Student: The target is a dioxygenase from Neisseriaceae: MMSDFTEITQFIQTASSAEVRETLDFLLNECTLDQTPNAETVRQWLQILQQRGGKFEKMTMLCTEFLQDTEQ

The starting antibody Fv, numbered sequentially along each chain, is: VH: EVQLVQSGAEVKKPGASVKVSCKASGYTFTKYSIHWVRQAPGQGLEWIGGITFRSGYIIYRRKFQGRVTMTADTSTSTVYMELSSLRSEDTAVYYCARLYKRGRLYWGQGTLVTVSS VL: DVQVTQSPSSLSASVGDRVTITCRSSQSNQKLSFLRTLSWYLHKPGKAPQLLIYEASKLESGVPDRFSGSGSGTDFTLTISSLQPEDFATYYCMQKHLIRLTFGQGTKVEIK

Backbone model:
Amino acid sequence: MMSDFTEITQFIQTASSAEVRETLDFLLNECTLDQTPNAETVRQWLQILQQRGGKFEKMTMLCTEFLQDTEQ
Amino acid sequence: EVQLVQSGAEVKKPGASVKVSCKASGYTFTKYSIHWVRQAPGQGLEWIGGITFRSGYIIYRRKFQGRVTMTADTSTSTVYMELSSLRSEDTAVYYCARLYKRGRLYWGQGTLVTVSS
Amino acid sequence: DVQVTQSPSSLSASVGDRVTITCRSSQSNQKLSFLRTLSWYLHKPGKAPQLLIYEASKLESGVPDRFSGSGSGTDFTLTISSLQPEDFATYYCMQKHLIRLTFGQGTKVEIK
Repeated sequence: MMSDFTEITQFIQTASSAEVRETLDFLLNECTLDQTPNAETVRQWLQILQQRGGKFEKMTMLCTEFLQDTEQ
Repeated sequence: EVQLVQSGAEVKKPGASVKVSCKASGYTFTKYSIHWVRQAPGQGLEWIGGITFRSGYIIYRRKFQGRVTMTADTSTSTVYMELSSLRSEDTAVYYCARLYKRGRLYWGQGTLVTVSS
Repeated sequence: DVQVTQSPSSLSASVGDRVTITCRSSQSNQKLSFLRTLSWYLHKPGKAPQLLIYEASKLESGVPDRFSGSGSGTDFTLTISSLQPEDFATYYCMQKHLIRLTFGQGTKVEIK
């Protein structure tokens, strides 16, 4: 279904911190989709969230932890 | 075999609290969220909230915010749902359910909570 | 909040009838709508709800093929092609969006 996660990447650019938190908690932790996002996609999210600033620090931590687990 | 086994029936007075347990087995407990759903007599299914385990994110339906608390003990693979300030309309069967891949719920056996004077 | 409305609220039918139940979500502009899934459950008194259909149209293992689901977006349908005695029950659709769950109010299917 969602192999490239493009709509989520666009959503993260403008959504509120609360919306992003709920979405990333689902995508990175619940694993209820057929496929999880790949490392390249999560790196894009991390970069976007870092540029959005301090409200998104918890979410950058979620992305970083996911990347460490996935790239092992 | 995947199982969700809930604690037994409870009888409570108005104003009291009830804590229902749900013990999971047969799968990696922390991989899937657990949700609580109830059905009052003559009423439909009503989602109360859900708890995730890797991030610890907990969400309650707005109607229950402030009266419900969900907790877990990962060492025993058990989730708890506590509902406070009980009223007669809280009389219901309370279910825990595991949210599995592709949006599928698999349910515990249910726990009857009766609130009566 | 998202609301999910089933129609009808109840119906009376005979064994062998074709039964159609609809489910409509109030959320037409919900962000990330492609992450929504819809499932159908059968519920009888004294028993846990039973999953029938997931992802709108996929039949759960062990569920008879007289049950089918269709629809997308905000409008979904459960069909029982030939009602059997064991099918008299209350049916619920459930929308999942991320970890949030919303049940329809239910459709009671009663024997005529």

Tutor: All structures and binding effects here are computer predictions rather than measurements.

Student: Is it true that VL F34→N would leave binding unaffected?

Tutor: Yes, predicted binding is essentially unaffected. In CDR-L1, the phenylalanine rests against target E7 and I8, whereas asparagine only grazes D4 and E7. New contacts from VL L35 to target I8 and VL I99 to target F26 may compensate. The parent sequence, our best so far, stays unchanged.

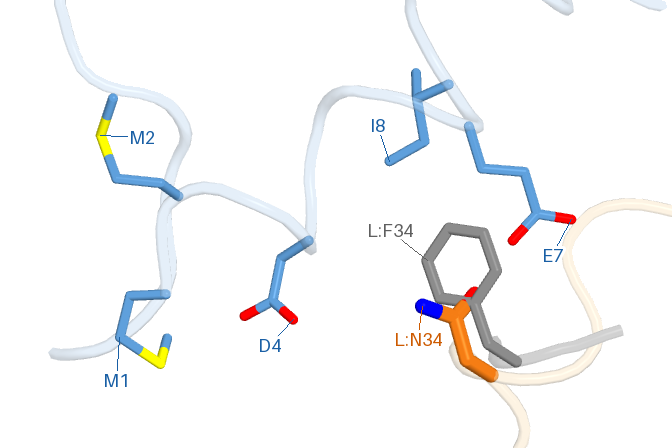
VL F34→N near target D4, E7 and I8, with the old side chain gray, the new one orange and target residues blue. The close-ups each come from a single predicted structure, whose polar contacts are dashed; some don't hold up in repeat predictions, and the text doesn't count them.

Student: In which direction does VL F34→Y push binding?

Tutor: Nowhere; the prediction stays put. Tyrosine preserves the ring's packing against target E7 and I8 and also reaches M2, to no evident advantage. VL F34 stays.

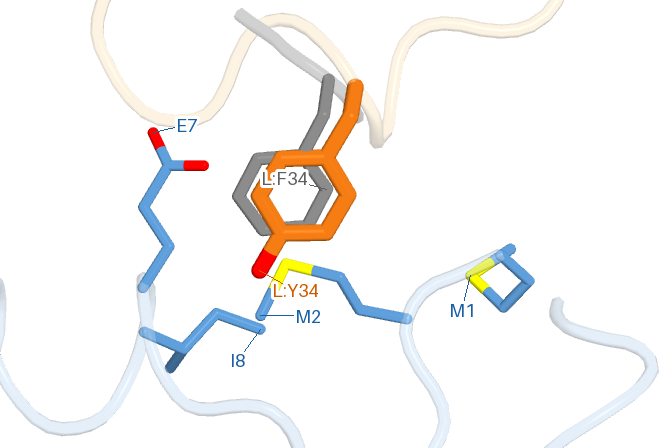
VL F34→Y beside target M2, E7 and I8.

Student: Does VH T52→I improve affinity?

Tutor: Yes, predicted affinity improves. This CDR-H2 residue shifts from target E30 to D25, while VH K31 gains contact with target C31. Isoleucine is branched like threonine but larger and nonpolar, which may fit better against the helix. It enters the parent sequence.

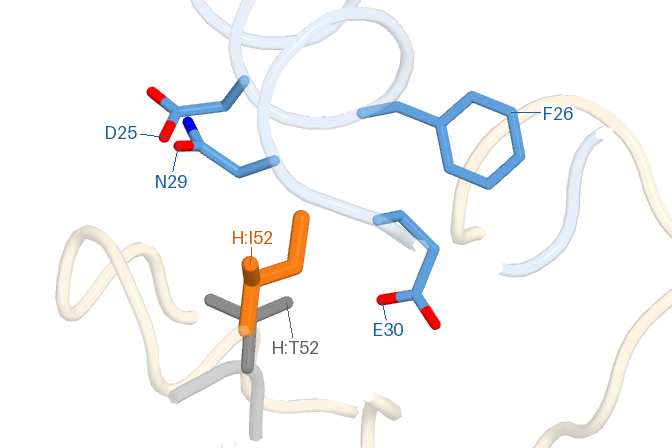
VH T52→I with target D25, F26, N29 and E30.

Student: Claim: the design with VH K31→L and VH Y57→K binds better than the parent sequence. Agree or disagree?

Tutor: Disagree; it is predicted to bind far worse. In the parent sequence, VH K31 in CDR-H1 meets target C31, and VH Y57 in CDR-H2 lies across target R21, E22 and D25. Losing that broad ring could be costly, but the design cannot be placed reliably, and neither swap can be blamed individually.

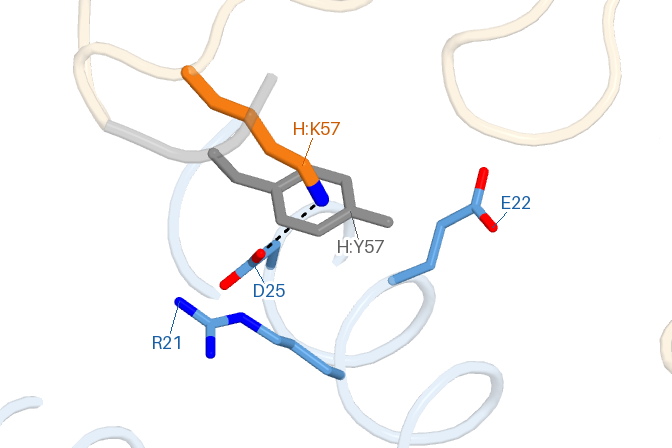
VH Y57→K near target R21, E22 and D25.

Student: If VH K31→Y and VL L32→W were made, would binding suffer?

Tutor: Yes, modelled binding would suffer. The swaps replace the lysine touching target C31 and the CDR-L1 leucine nestled against target E7, I8 and F11. Either bulky ring might crowd its site, though there is no dependable structure to show it.

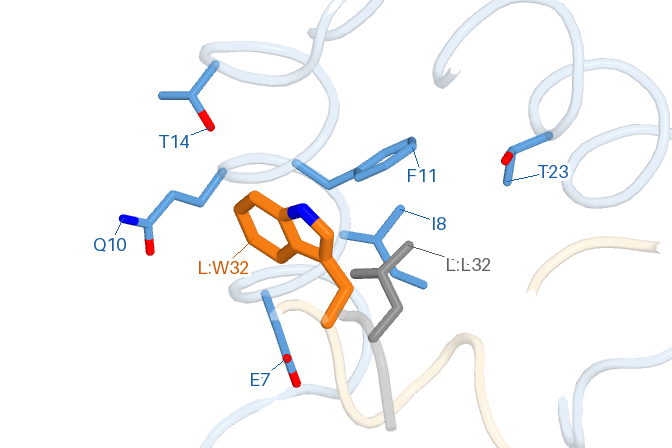
VL L32→W beside target E7, I8 and F11.

Student: Is it true that VL L98→D would leave binding unaffected?

Tutor: No, binding is expected to drop sharply. This CDR-L3 leucine sits against target E22, T23 and F26. How the new design would dock is uncertain, but aspartate plausibly sacrifices hydrophobic packing while bringing a negative charge next to the target's glutamate.

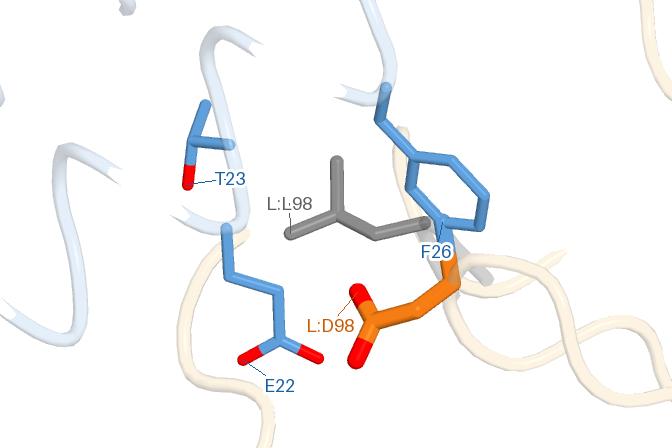
VL L98→D with target E22, T23 and F26.

Student: In which direction does VH Y32→F push binding?

Tutor: Nowhere much, by the prediction. The CDR-H1 tyrosine touches target C31 and T32, while phenylalanine keeps only C31. The hydroxyl seems dispensable, but removing it brings no gain, so tyrosine stays.

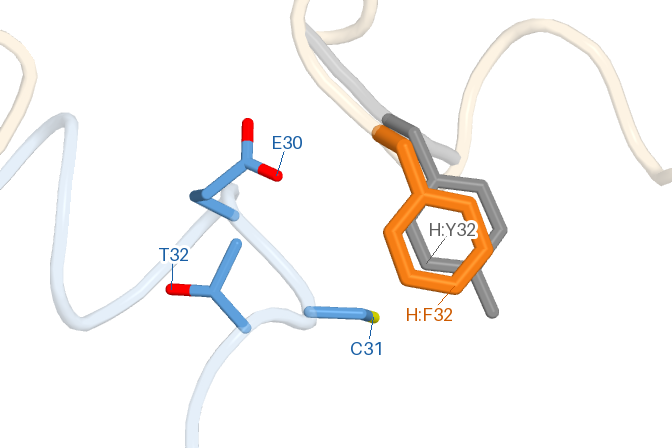
VH Y32→F near target E30, C31 and T32.

Student: Can you tell me whether VL I99→R improves affinity?

Tutor: Predicted affinity drops. The CDR-L3 isoleucine leans on target E22, so arginine might look like a natural salt-bridge partner. No trustworthy arrangement emerges for this design, leaving the cause open, but a nearby opposite charge is evidently not enough.

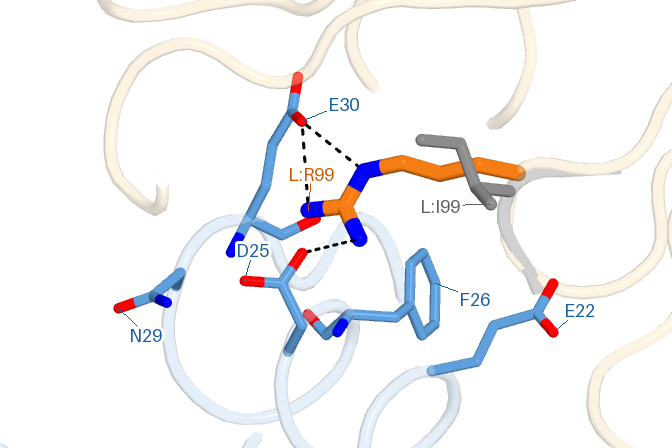
VL I99→R among target E22, D25, F26 and E30.

Student: Claim: VL K96→R makes a better binder than the parent sequence. Agree or disagree?

Tutor: Agree, it is predicted to bind better. Both side chains reach from CDR-L3 to target F26, where arginine's flat guanidinium group may suit the aromatic ring. Elsewhere, VL L32 gains a backbone hydrogen bond to target E7 and VL L35 meets target L27 and L33, although VL K31 leaves target F11. The swap is carried forward.

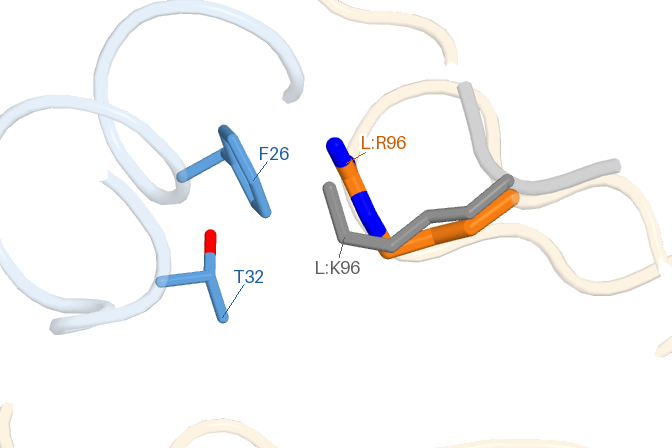
VL K96→R beside target F26 and T32.

Student: If VL L35→D and VL R100→E were made, would binding suffer?

Tutor: Yes, computed binding would suffer badly. VL L35 in CDR-L1 loses its hydrophobic partners, target L27 and L33, and VL R100 in CDR-L3 loses its salt bridge to target E22. Neither replacement holds a stable contact, and new polar links to target E7 and E19 do not make up the difference. Charge on a greasy patch and repulsion between glutamates could both contribute.

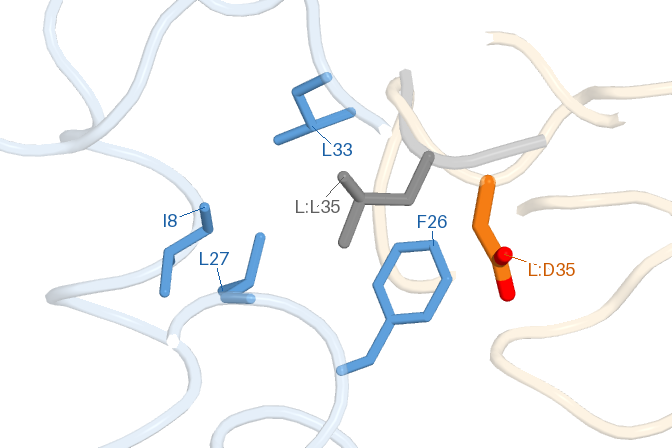
VL L35→D with target I8, F26, L27 and L33.

Student: Is it true that VH I52→L would leave binding unaffected?

Tutor: No, predicted binding would drop. Isoleucine contacts target D25 and N29, while leucine contacts D25 and E30. As the two are equal in size, the position of the branch probably matters here. Isoleucine stays.

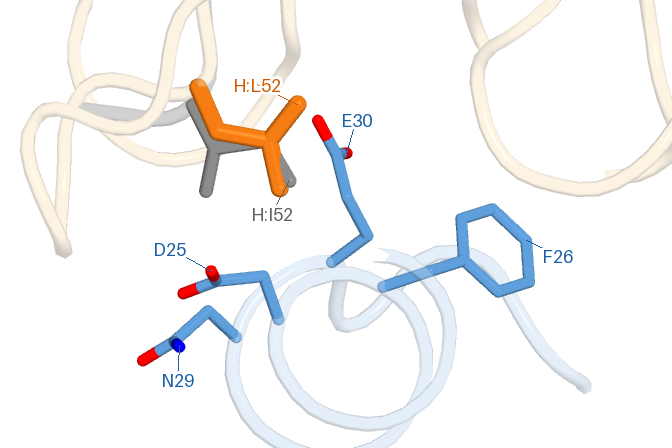
VH I52→L near target D25, N29 and E30.

Student: In which direction do VL L98→H and VL R100→H together push binding?

Tutor: Steeply downward, in the prediction. The parent sequence uses these positions to cover target E22, T23 and F26 and to pair with the charge on E22. Histidine, polar and mostly uncharged, is probably a poor substitute in either role, but the resulting complex is too uncertain to interpret.

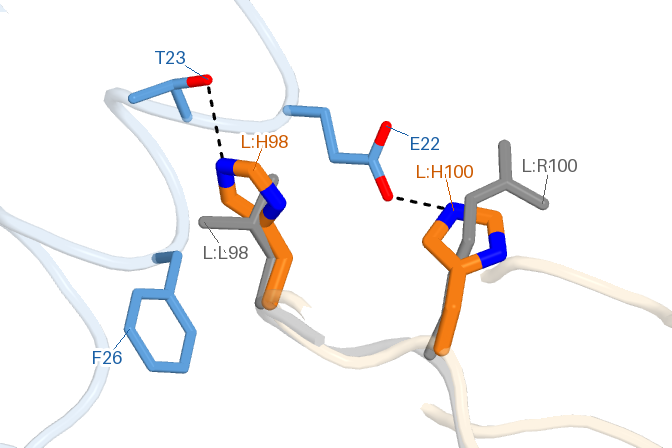
VL L98→H and VL R100→H beside target E22, T23 and F26.

Student: Does VH S55→Q improve affinity?

Tutor: No, modelled affinity drops a long way. The CDR-H2 serine hydrogen-bonds to target D25. Glutamine instead bonds to target K58 and E65 and touches N29 and L62. Those added contacts do not explain the decline; perhaps the short serine's bond and snug fit are worth more.

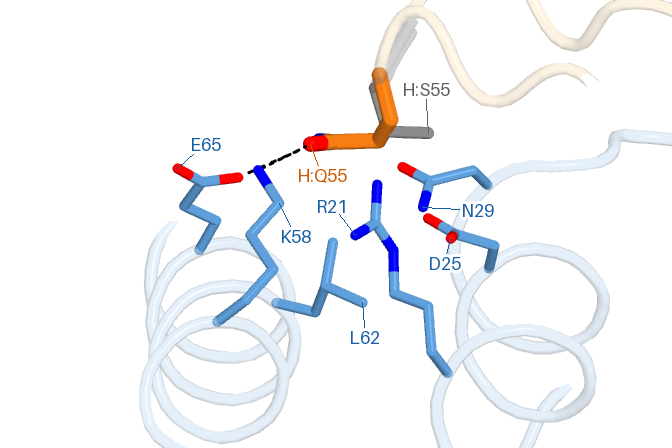
VH S55→Q among target D25, N29, K58, L62 and E65.

Student: Claim: VH K101→N beats the parent sequence. Agree or disagree?

Tutor: Disagree; predicted binding is about equal. Both residues touch target T32 from CDR-H3, suggesting that the positive charge adds little. The swap is not kept.

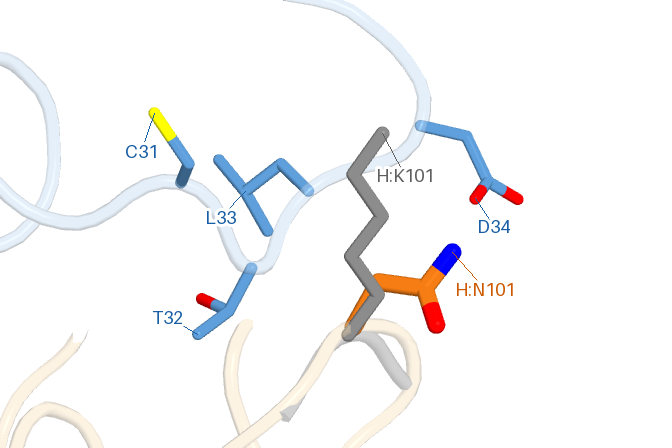
VH K101→N near target C31, T32 and D34.

Student: If VH R54→K and VL H97→Y were made, would binding suffer?

Tutor: No, it is actually expected to improve. In CDR-H2, lysine retains arginine's contact with target N29 and its salt bridge to D69. Neither residue at VL 97 engages the target consistently, but its neighbours VL R96 and I99 gain target T32 and F26 respectively, and VL L35 moves from target L33 to F26. CDR-L3 may settle differently, though the credit cannot be divided. Both swaps join the parent sequence.

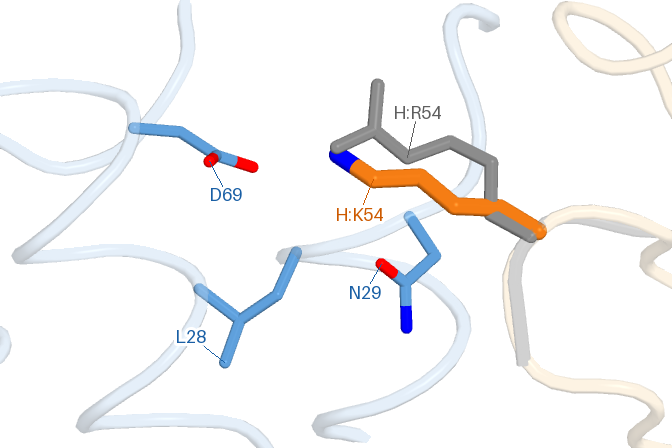
VH R54→K with target L28, N29 and D69.

Student: Is it true that VH K101→V with VL L32→R would leave binding unaffected?

Tutor: No, predicted binding would rise. The lysine by now only brushes target C31 and T32, whereas valine rests on D34, a contact VH R102 gives up. Arginine preserves leucine's backbone hydrogen bond to target E7 and its packing against E7, I8 and F11, probably using its long hydrocarbon stem. VH S33 and I52 also gain packing against target E30, and VH L99 against target T32. Either swap could be responsible, and both are kept.

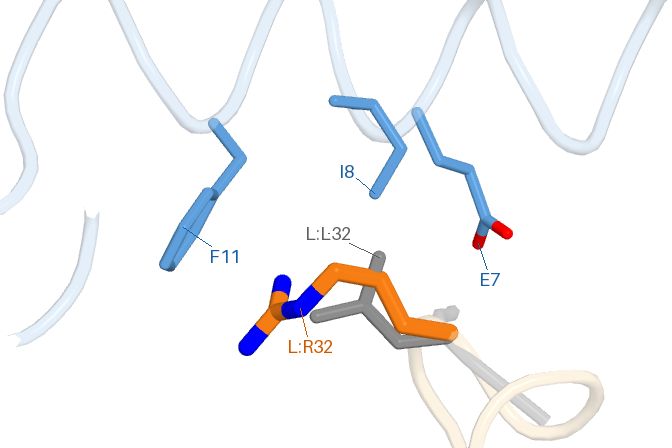
VL L32→R beside target E7, I8 and F11.

Student: In which direction do VH Y32→T and VL L35→N push binding?

Tutor: Far downward, as modelled. Tyrosine lies against target C31 and T32, but threonine merely skims N29, E30 and C31. Asparagine still meets target F26, though with a polar amide in place of leucine, and VL R32 loses its packing against target E7 and I8. The missing ring, the added polarity or both may be the cause.

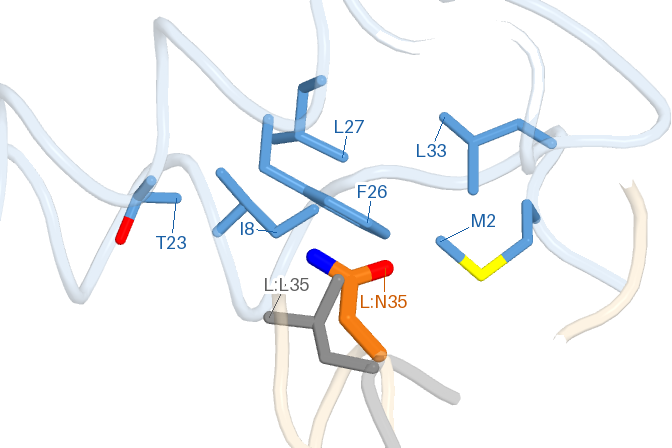
VL L35→N among target I8, F26, L27 and L33.

Student: Which design is best overall?

Tutor: The one combining VH T52→I, R54→K and K101→V with VL L32→R, K96→R and H97→Y. It is predicted to bind far better than the start, and its interface is modelled with confidence: VH: EVQLVQSGAEVKKPGASVKVSCKASGYTFTKYSIHWVRQAPGQGLEWIGGIIFKSGYIIYRRKFQGRVTMTADTSTSTVYMELSSLRSEDTAVYYCARLYVRGRLYWGQGTLVTVSS VL: DVQVTQSPSSLSASVGDRVTITCRSSQSNQKRSFLRTLSWYLHKPGKAPQLLIYEASKLESGVPDRFSGSGSGTDFTLTISSLQPEDFATYYCMQRYLIRLTFGQGTKVEIK

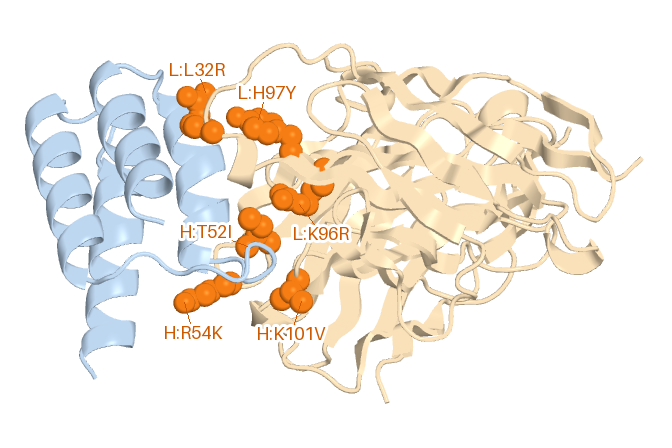
The whole final complex, with the target pale blue, the binder pale orange and side chains that differ from the start as orange spheres.

Student: What does this target want from a binder?

Tutor: Around target E22, T23 and F26, the predictions favor hydrophobic packing alongside well-placed positive charge: leucine at VL 98, isoleucine at VL 99 and arginine at VL 96. Paired swaps also point to VL L35 against target F26, and VL R100 bridging to target E22.

At target D25 and N29, they favor isoleucine at VH 52 and a small hydrogen-bonding serine at VH 55. The best design also holds a positive residue at VH 54 for target D69, and rings at VH 32 and 57, though none is shown separately to be essential. VH K54 and V101 and VL R32 and Y97 are supported only in pairs, while VL 34 tolerates both alternatives tried.

The predictions argue against aspartate at VL 98, arginine at VL 99, leucine at VH 52 and glutamine at VH 55 and, less directly, against making VL 35 polar or removing the positive charge at VL 100. Although the site is acidic, they favor positive charge only where the side chain also fits.